Nanobody changes against the mannitol-specific phosphotransferase enzyme IIA component

A histidine sits in a loop among leucines and methionines at this site on the bacterial mannitol-specific phosphotransferase enzyme IIA component, the target for our nanobody. The structures and binding effects described here are model predictions, and experiments might show something different.

The target sequence is: MDLVKFLKKELIWVDVSCETQEDIFKTVASQGEKLHYVTSHFLSKLLEREAVFPTGLKLDGYGVALPHTDPECVSEQFIAVLTSKKGIPFQLMEDKNQSVRAEVIFVLGLNEPHSQLEVLRQLMGIIQDKGNIRALNEANSAEQIIQILKKIAVNE

The starting nanobody is: QVQLVETGGGLVQPGGSLRLSCTASGFELIFYHTYWVRQAPGKGLEWLSGITPILGRKSYARSVKGRFTISRDNAKNTLYLQMNSLQPDDTAVYFCVKGGGFLFGGEDREYWGQGTQVTVSS

Folding the sequences together gives this model.
Amino acid sequence: MDLVKFLKKELIWVDVSCETQEDIFKTVASQGEKLHYVTSHFLSKLLEREAVFPTGLKLDGYGVALPHTDPECVSEQFIAVLTSKKGIPFQLMEDKNQSVRAEVIFVLGLNEPHSQLEVLRQLMGIIQDKGNIRALNEANSAEQIIQILKKIAVNE
Amino acid sequence: QVQLVETGGGLVQPGGSLRLSCTASGFELIFYHTYWVRQAPGKGLEWLSGITPILGRKSYARSVKGRFTISRDNAKNTLYLQMNSLQPDDTAVYFCVKGGGFLFGGEDREYWGQGTQVTVSS
């Protein structure tokens, strides 16, 4: 499976003005509920899981986060993408006493085991290339985000 | 079903080396915190070394830093502990542990292998 099939233009925000991960999660959950992609429990479960198992990744000169929660909260699979030039603070996966400013945030709404593994493998390749993250953070529209990710994933 | 199977233990002379293996089934190691713990006779559990999900960053207890090396082979779904410069007080049962994960489902439950005995004696 290709991660591009789970991208939804309505779930992509470029250079958000949000200050906190809670604002990010509220934004995605609100739209996800409107589209009937998630249940009313998605927001609270997302906050709960991120607090216990943070998803912040500090890479060489940039940060990314991959928040997600219980598959039972997901009715239709999706990948939400949010970029922030300032970055949003996320605790580190490897040490919750430290944080990173995440410049690209992938909120994962996946509820099928095969899809979960395929998407995570593709995302690991994408996020470890600084050029990919820079391109995403320089995008000016949701459509540009989709085209960038589509171009990267075609080589898979 | 989640399963962890340790191998590679045994008897070794002081100053010797062993490599422990932990083969995982029912989950993929790359998506979970995994680590090694030991229990010496009459002692409590001692955390030794861990490797993070995804990026695979490694950490070590002070007692083994510089002597032990953790590694992960994702293709074989196997966690390793290379143990060098072994001394009698390294004698213990060594356990492989699956911790909490990056993977979906909200799981924070630990799963343990049955352990492998390491004995360092002349």

Numbering is sequential along each chain and follows no antibody scheme. The histidine is the target's His68, and CDR3 meets it with Phe102 and Phe104. CDR2 covers the target's Leu57, Met93 and Glu94, while CDR1 lies against the helix carrying Leu117, Leu120 and Arg121. Each candidate is made from, and compared with, the best design so far, which we call the reference.

The first candidate carries G100T, F104Y and E107D in CDR3 and is a poorer predicted binder. In the reference, Phe104 rests against the target's His68, Leu108, Leu110 and Gln116, while the other two residues make little or no contact. A hydroxyl may be unwelcome beside those leucines, but the candidate has no reliable model in which to check.

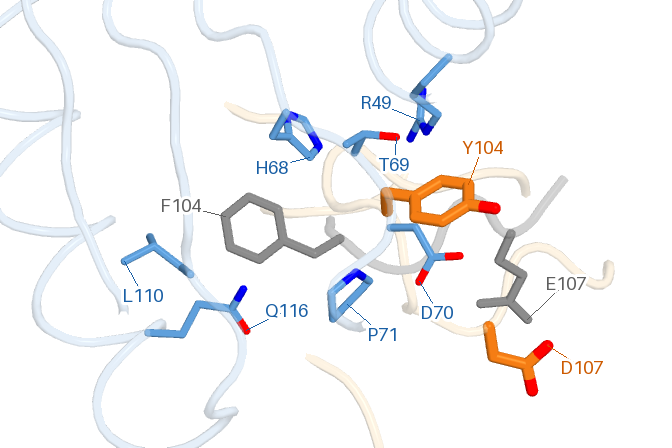
F104Y and E107D near the target's His68, Leu110 and Gln116, with old side chains gray, new ones orange and target residues blue. In every panel, a dashed line is a polar contact in that particular model; the text counts only contacts that most of the models share.

With H33K, L55M and G101L, one in each CDR, predicted binding is reduced. The reference's Leu55 touches target Leu57, and the backbone of its Gly101 hydrogen-bonds to target Arg49. Replacing that glycine could strain the loop, although the new complex is too uncertain to assign blame.

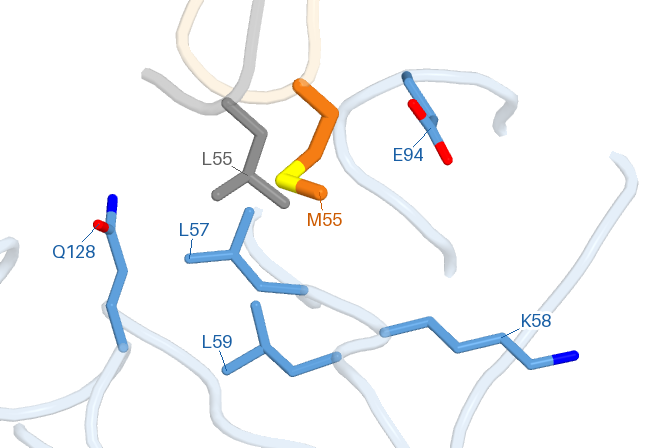
L55M beside the target's Leu57, Leu59 and Gln128.

Pairing L55Y with G100I is expected to reduce affinity. Both add bulk, one beside target Leu57 and the other where glycine only grazes target Phe53. Crowding is plausible, but no dependable binding geometry emerges.

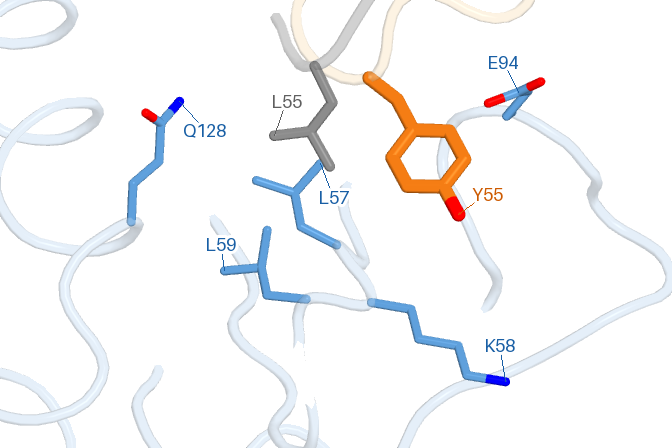
L55Y with the target's Leu57, Lys58 and Leu59.

The combination L55Y, F102Y and D108S is predicted to bind more weakly. The reference's Phe102 sits in a largely apolar pocket formed by target Thr55, Leu66, His68, Met93 and Leu120, and its Asp108 leans on target Phe53. Burying a hydroxyl or shortening the aspartate could each cost something; without a trustworthy pose, these remain guesses.

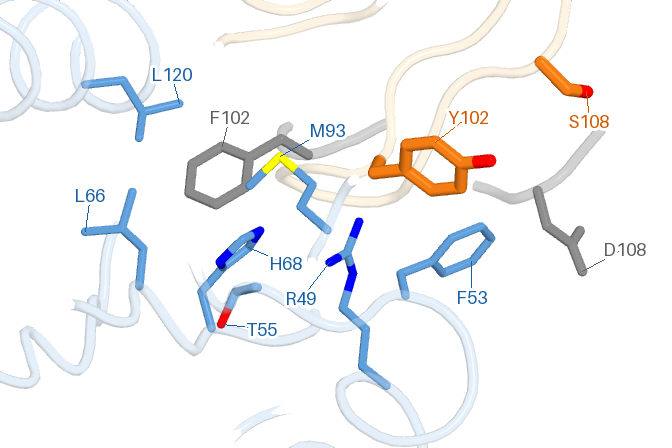
F102Y and D108S among the target's Phe53, Leu66, His68 and Met93.

R57S in CDR2 and L103V in CDR3 make a poorer predicted binder. The nanobody's Arg57 forms a salt bridge with target Glu94, which serine cannot replace. A valine, branched close to the main chain, might also disturb the backbone hydrogen bond from Leu103 to target Arg49, though the candidate's placement is unresolved.

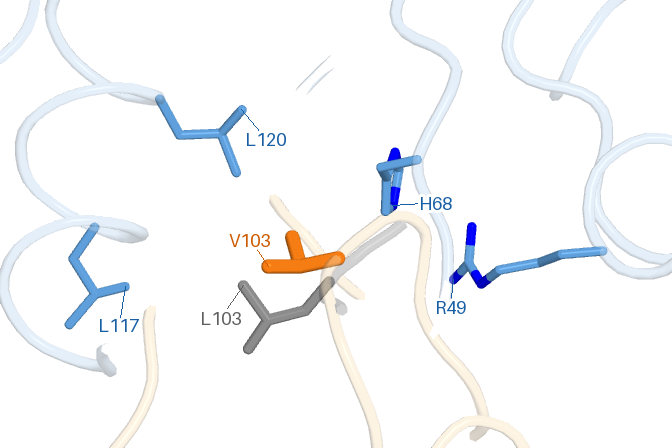
L103V near the target's Arg49, His68 and Leu120.

With I54L in CDR2 and G105P in CDR3, predicted binding is improved. Leu54 keeps the isoleucine's contacts with target Met93 and Met124 and also reaches Leu57. Pro105 lies against target Arg49 and Phe53, whereas glycine hardly touches the surface. Elsewhere, Leu103 gains target Leu120, Phe104 exchanges target Gln116 for Pro113, and Arg57 loses its salt bridge. Better apolar packing and a stiffer loop may both contribute, and both changes enter the reference.

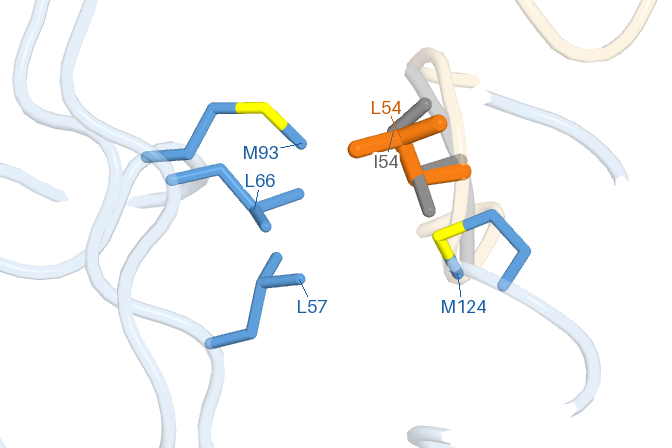
I54L among the target's Leu57, Leu66, Met93 and Met124.

The candidate with E28M, F102Y and P105K is a far poorer predicted binder. It gives up the charge that pairs CDR1's Glu28 with target Arg121, alters the pocket ring, and puts a lysine where proline meets the positively charged target Arg49. Any of these could hurt, and the complex cannot be modelled with confidence.

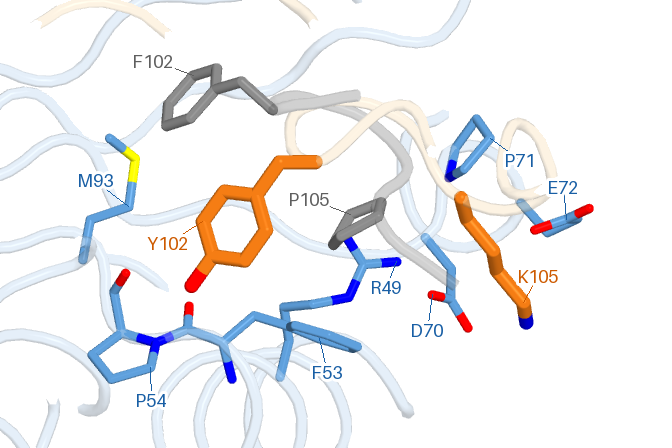
F102Y and P105K, laid onto the earlier design's pose, with the target's Arg49, Phe53 and Met93.

Together, L103F, F104N and G106D in CDR3 are expected to enhance affinity. Phe103 retains the leucine's backbone bond to target Arg49 and its contact with Leu120, and adds His68, Leu108 and Gln116. Phe104, which in the reference has shifted to target Pro71 and Pro113, becomes an asparagine with no lasting contact. In effect, the ring at 103 fills much of the patch that 104 covers in the starting design. Asp106 settles on target Phe53 and Leu54 gains target Leu120, while Pro105 leaves Arg49. All three changes are carried forward, their separate shares unknown.

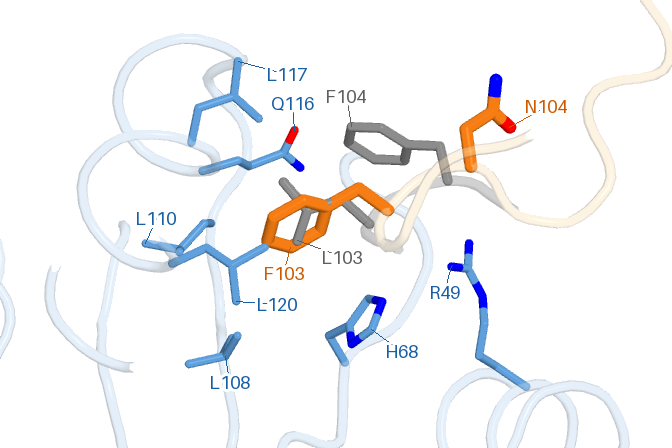
L103F and F104N with the target's His68, Leu108, Gln116 and Leu120.

L55F with F102Y is predicted to bind much more weakly. Some contacts look attractive: Phe55 adds target Met124 and Gln128, and Tyr102 hydrogen-bonds to target His68 and the Leu66 backbone. Yet the tyrosine loses the phenylalanine's packing against Thr55, Leu66 and Met93. CDR2 also loosens its hold on target Glu94, and its Arg57 approaches the like charge of target Lys96. The new polar bonds probably fail to repay these losses, although neither change is tested alone.

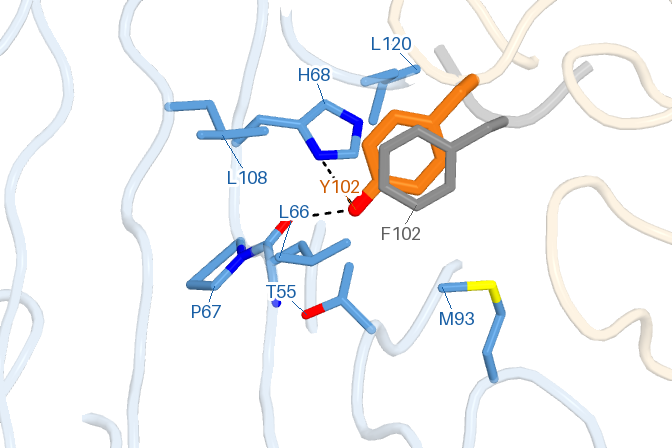
F102Y among the target's Thr55, Leu66, His68 and Met93.

For T52Y and R57N in CDR2, joined by P105K, predicted binding is reduced. Tyr52 still touches target Glu94 but lacks the threonine's hydrogen bond. Asn57 bonds to Glu94 but cannot keep the salt bridge that arginine now makes with target Asp95. Lys105 only skims target Phe53, and Asp106 loses that ring too, so the cost may be spread over both loops.

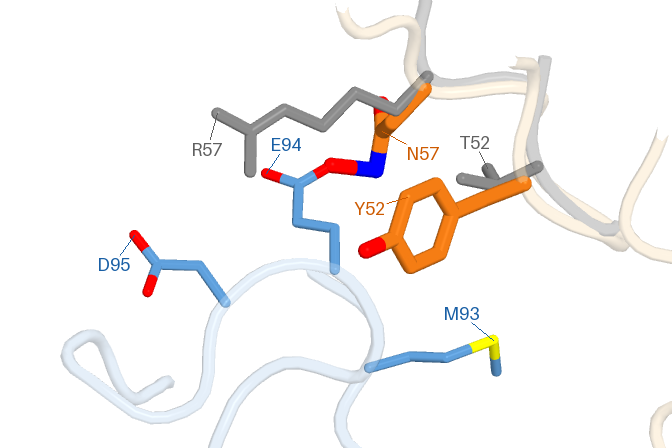
R57N and T52Y beside the target's Met93, Glu94 and Asp95.

F31I, P53G and R57T yield a poorer predicted binder. In CDR1, Phe31 spans target Leu117, Leu120 and Arg121, whereas isoleucine reaches only Leu117. In CDR2, Gly53 gives up a marginal contact and may loosen the loop, and Thr57 bonds to target Glu94 but forfeits the Asp95 salt bridge. Thinner coverage of the helix is one likely contributor.

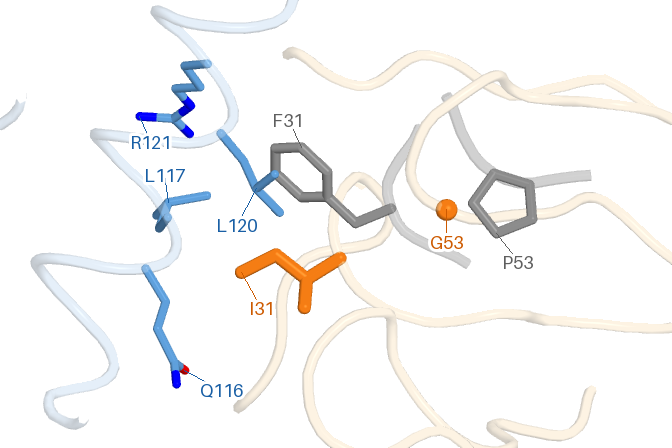
F31I and P53G, with the target's Leu117, Leu120 and Arg121.

Combining R57T with N104H is expected to reduce affinity. Position 104 scarcely engages the target with either side chain, so suspicion falls on position 57. Threonine still touches and bonds to target Glu94, but loses the arginine's links to that residue's backbone and to Asp95, suggesting that reach and charge are useful here.

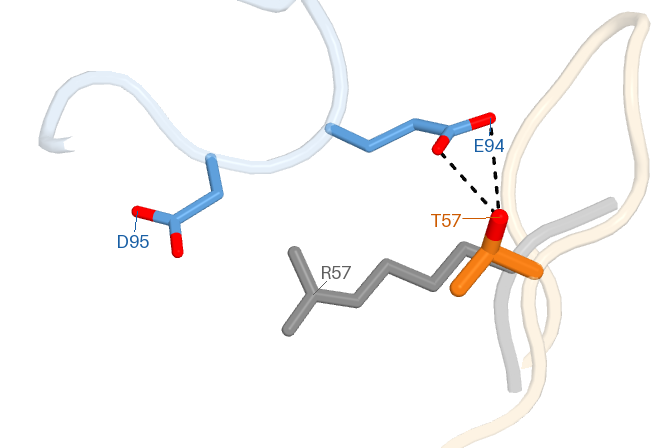
R57T next to the target's Glu94 and Asp95.

The candidate bearing I30F, F31A and T52S is predicted to bind more tightly. Ile30 has no persistent contact, but Phe30 lies across target Leu120, Arg121 and Met124, while Ala31 largely withdraws from the helix. Ser52 stays against target Glu94 without the threonine's hydrogen bond. In addition, Glu28 gains target Leu117, Leu55 gains target Met124, and the Arg57 backbone bonds to Glu94. The CDR1 ring may simply be better placed at 30, though the changes are not separated. All three pass into the reference.

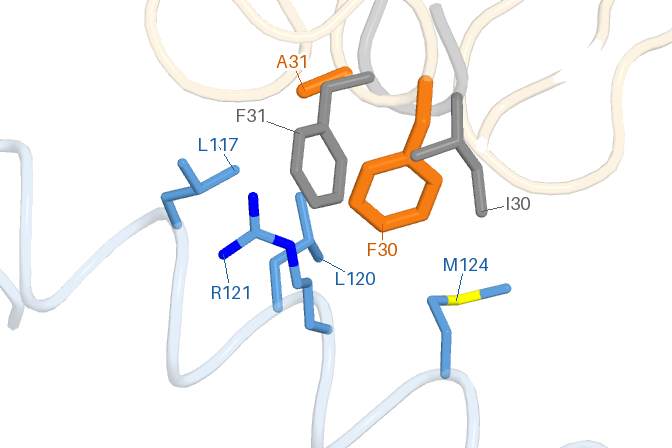
F31A and I30F with the target's Leu117, Leu120, Arg121 and Met124.

After S52N, L55T and F103I, predicted binding is greatly reduced. The reference's Leu55 covers target Leu57, Leu59, Met124 and Gln128, and its Phe103 covers target His68, Leu108, Leu110, Gln116 and Leu120. Smaller, beta-branched residues would probably underfill both patches, but there is no credible pose to confirm it.

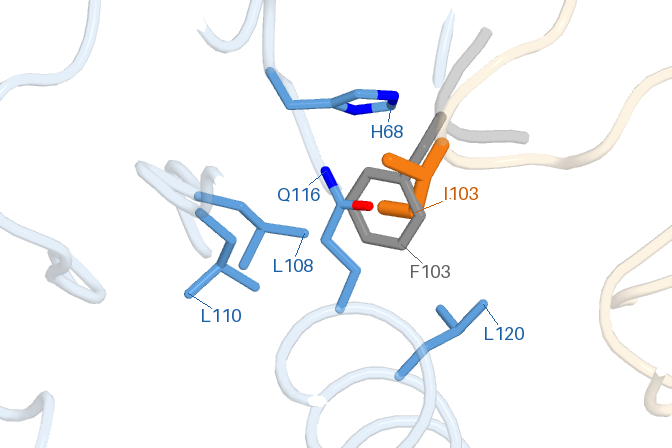
F103I among the target's His68, Leu108, Leu110 and Leu120.

E28W, P53Y and F102L produce a much poorer predicted binder. Trp28 touches target Arg121 but cannot form the glutamate's salt bridge. Leu102 keeps target His68, Met93 and Leu120 while losing Thr55 and Leu66, as if the pocket were only partly filled. A new backbone bond to target Arg49, and Tyr53 resting on Met93, apparently do not compensate.

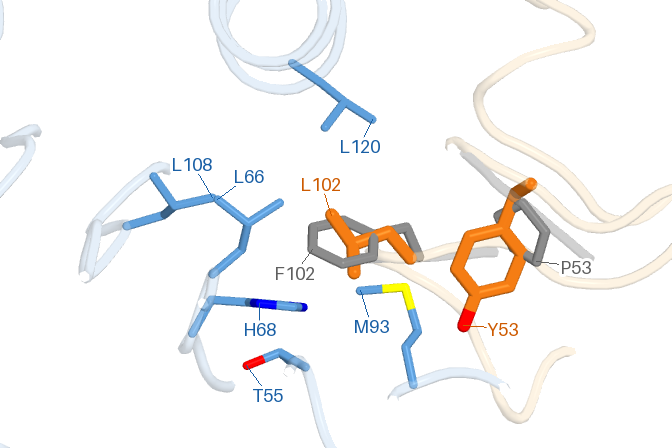
F102L and P53Y with the target's Thr55, Leu66, His68 and Met93.

The set L54I, R57D and F103H is expected to reduce affinity sharply. It undoes the leucine that contacts target Leu57, Met93, Leu120 and Met124, brings an acid toward target Glu94 and Asp95, and offers a polar ring to the leucine-rich patch beside His68. Repulsion and poorer burial are reasonable inferences, although the bound arrangement is uncertain.

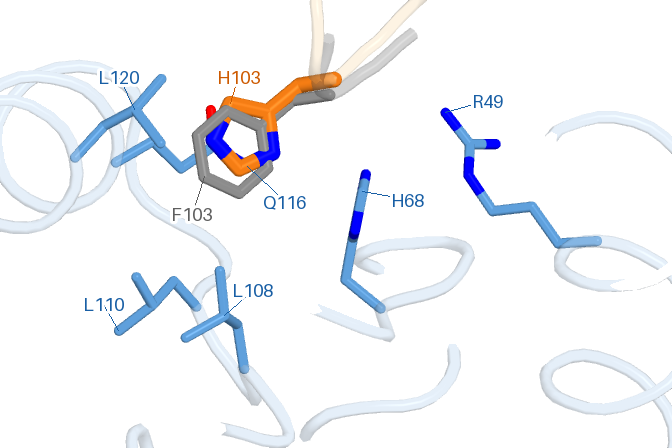
F103H near the target's His68, Leu108, Leu110 and Gln116.

The best design is therefore the reference formed by I30F, F31A and T52S, which also carries I54L, L103F, F104N, G105P and G106D. It is a far better predicted binder than the start, with a confidently modelled interface.

Its sequence is: QVQLVETGGGLVQPGGSLRLSCTASGFELFAYHTYWVRQAPGKGLEWLSGISPLLGRKSYARSVKGRFTISRDNAKNTLYLQMNSLQPDDTAVYFCVKGGGFFNPDEDREYWGQGTQVTVSS

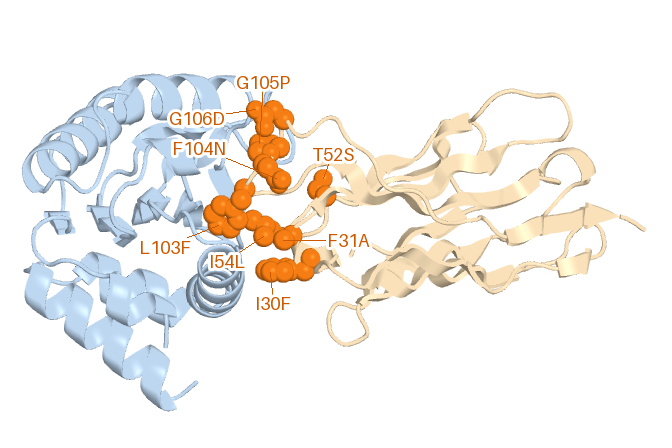
The whole final complex, with the target pale blue, the nanobody pale orange and side chains that differ from the start as orange spheres.

Against this target, the predictions favor a broad apolar interface with polar partners at its edges. They place phenylalanines at nanobody positions 102 and 103 around target His68, another at 30 on the helix, and leucines at 54 and 55 over target Leu57 and Met124. At the edges they favor Glu28 opposite target Arg121, a small residue at 52 and Arg57 by target Glu94, and Pro105 and Asp106 against target Phe53. With those rings in place, positions 31 and 104 seem to need no aromatic side chain.

The predictions argue against tyrosine or leucine at 102, smaller or polar replacements for Phe103, replacing Leu55, shortening Arg57, removing the charge at 28, and lysine at 105. Since every candidate combines changes, each of these preferences is an inference about a single position from a shared outcome.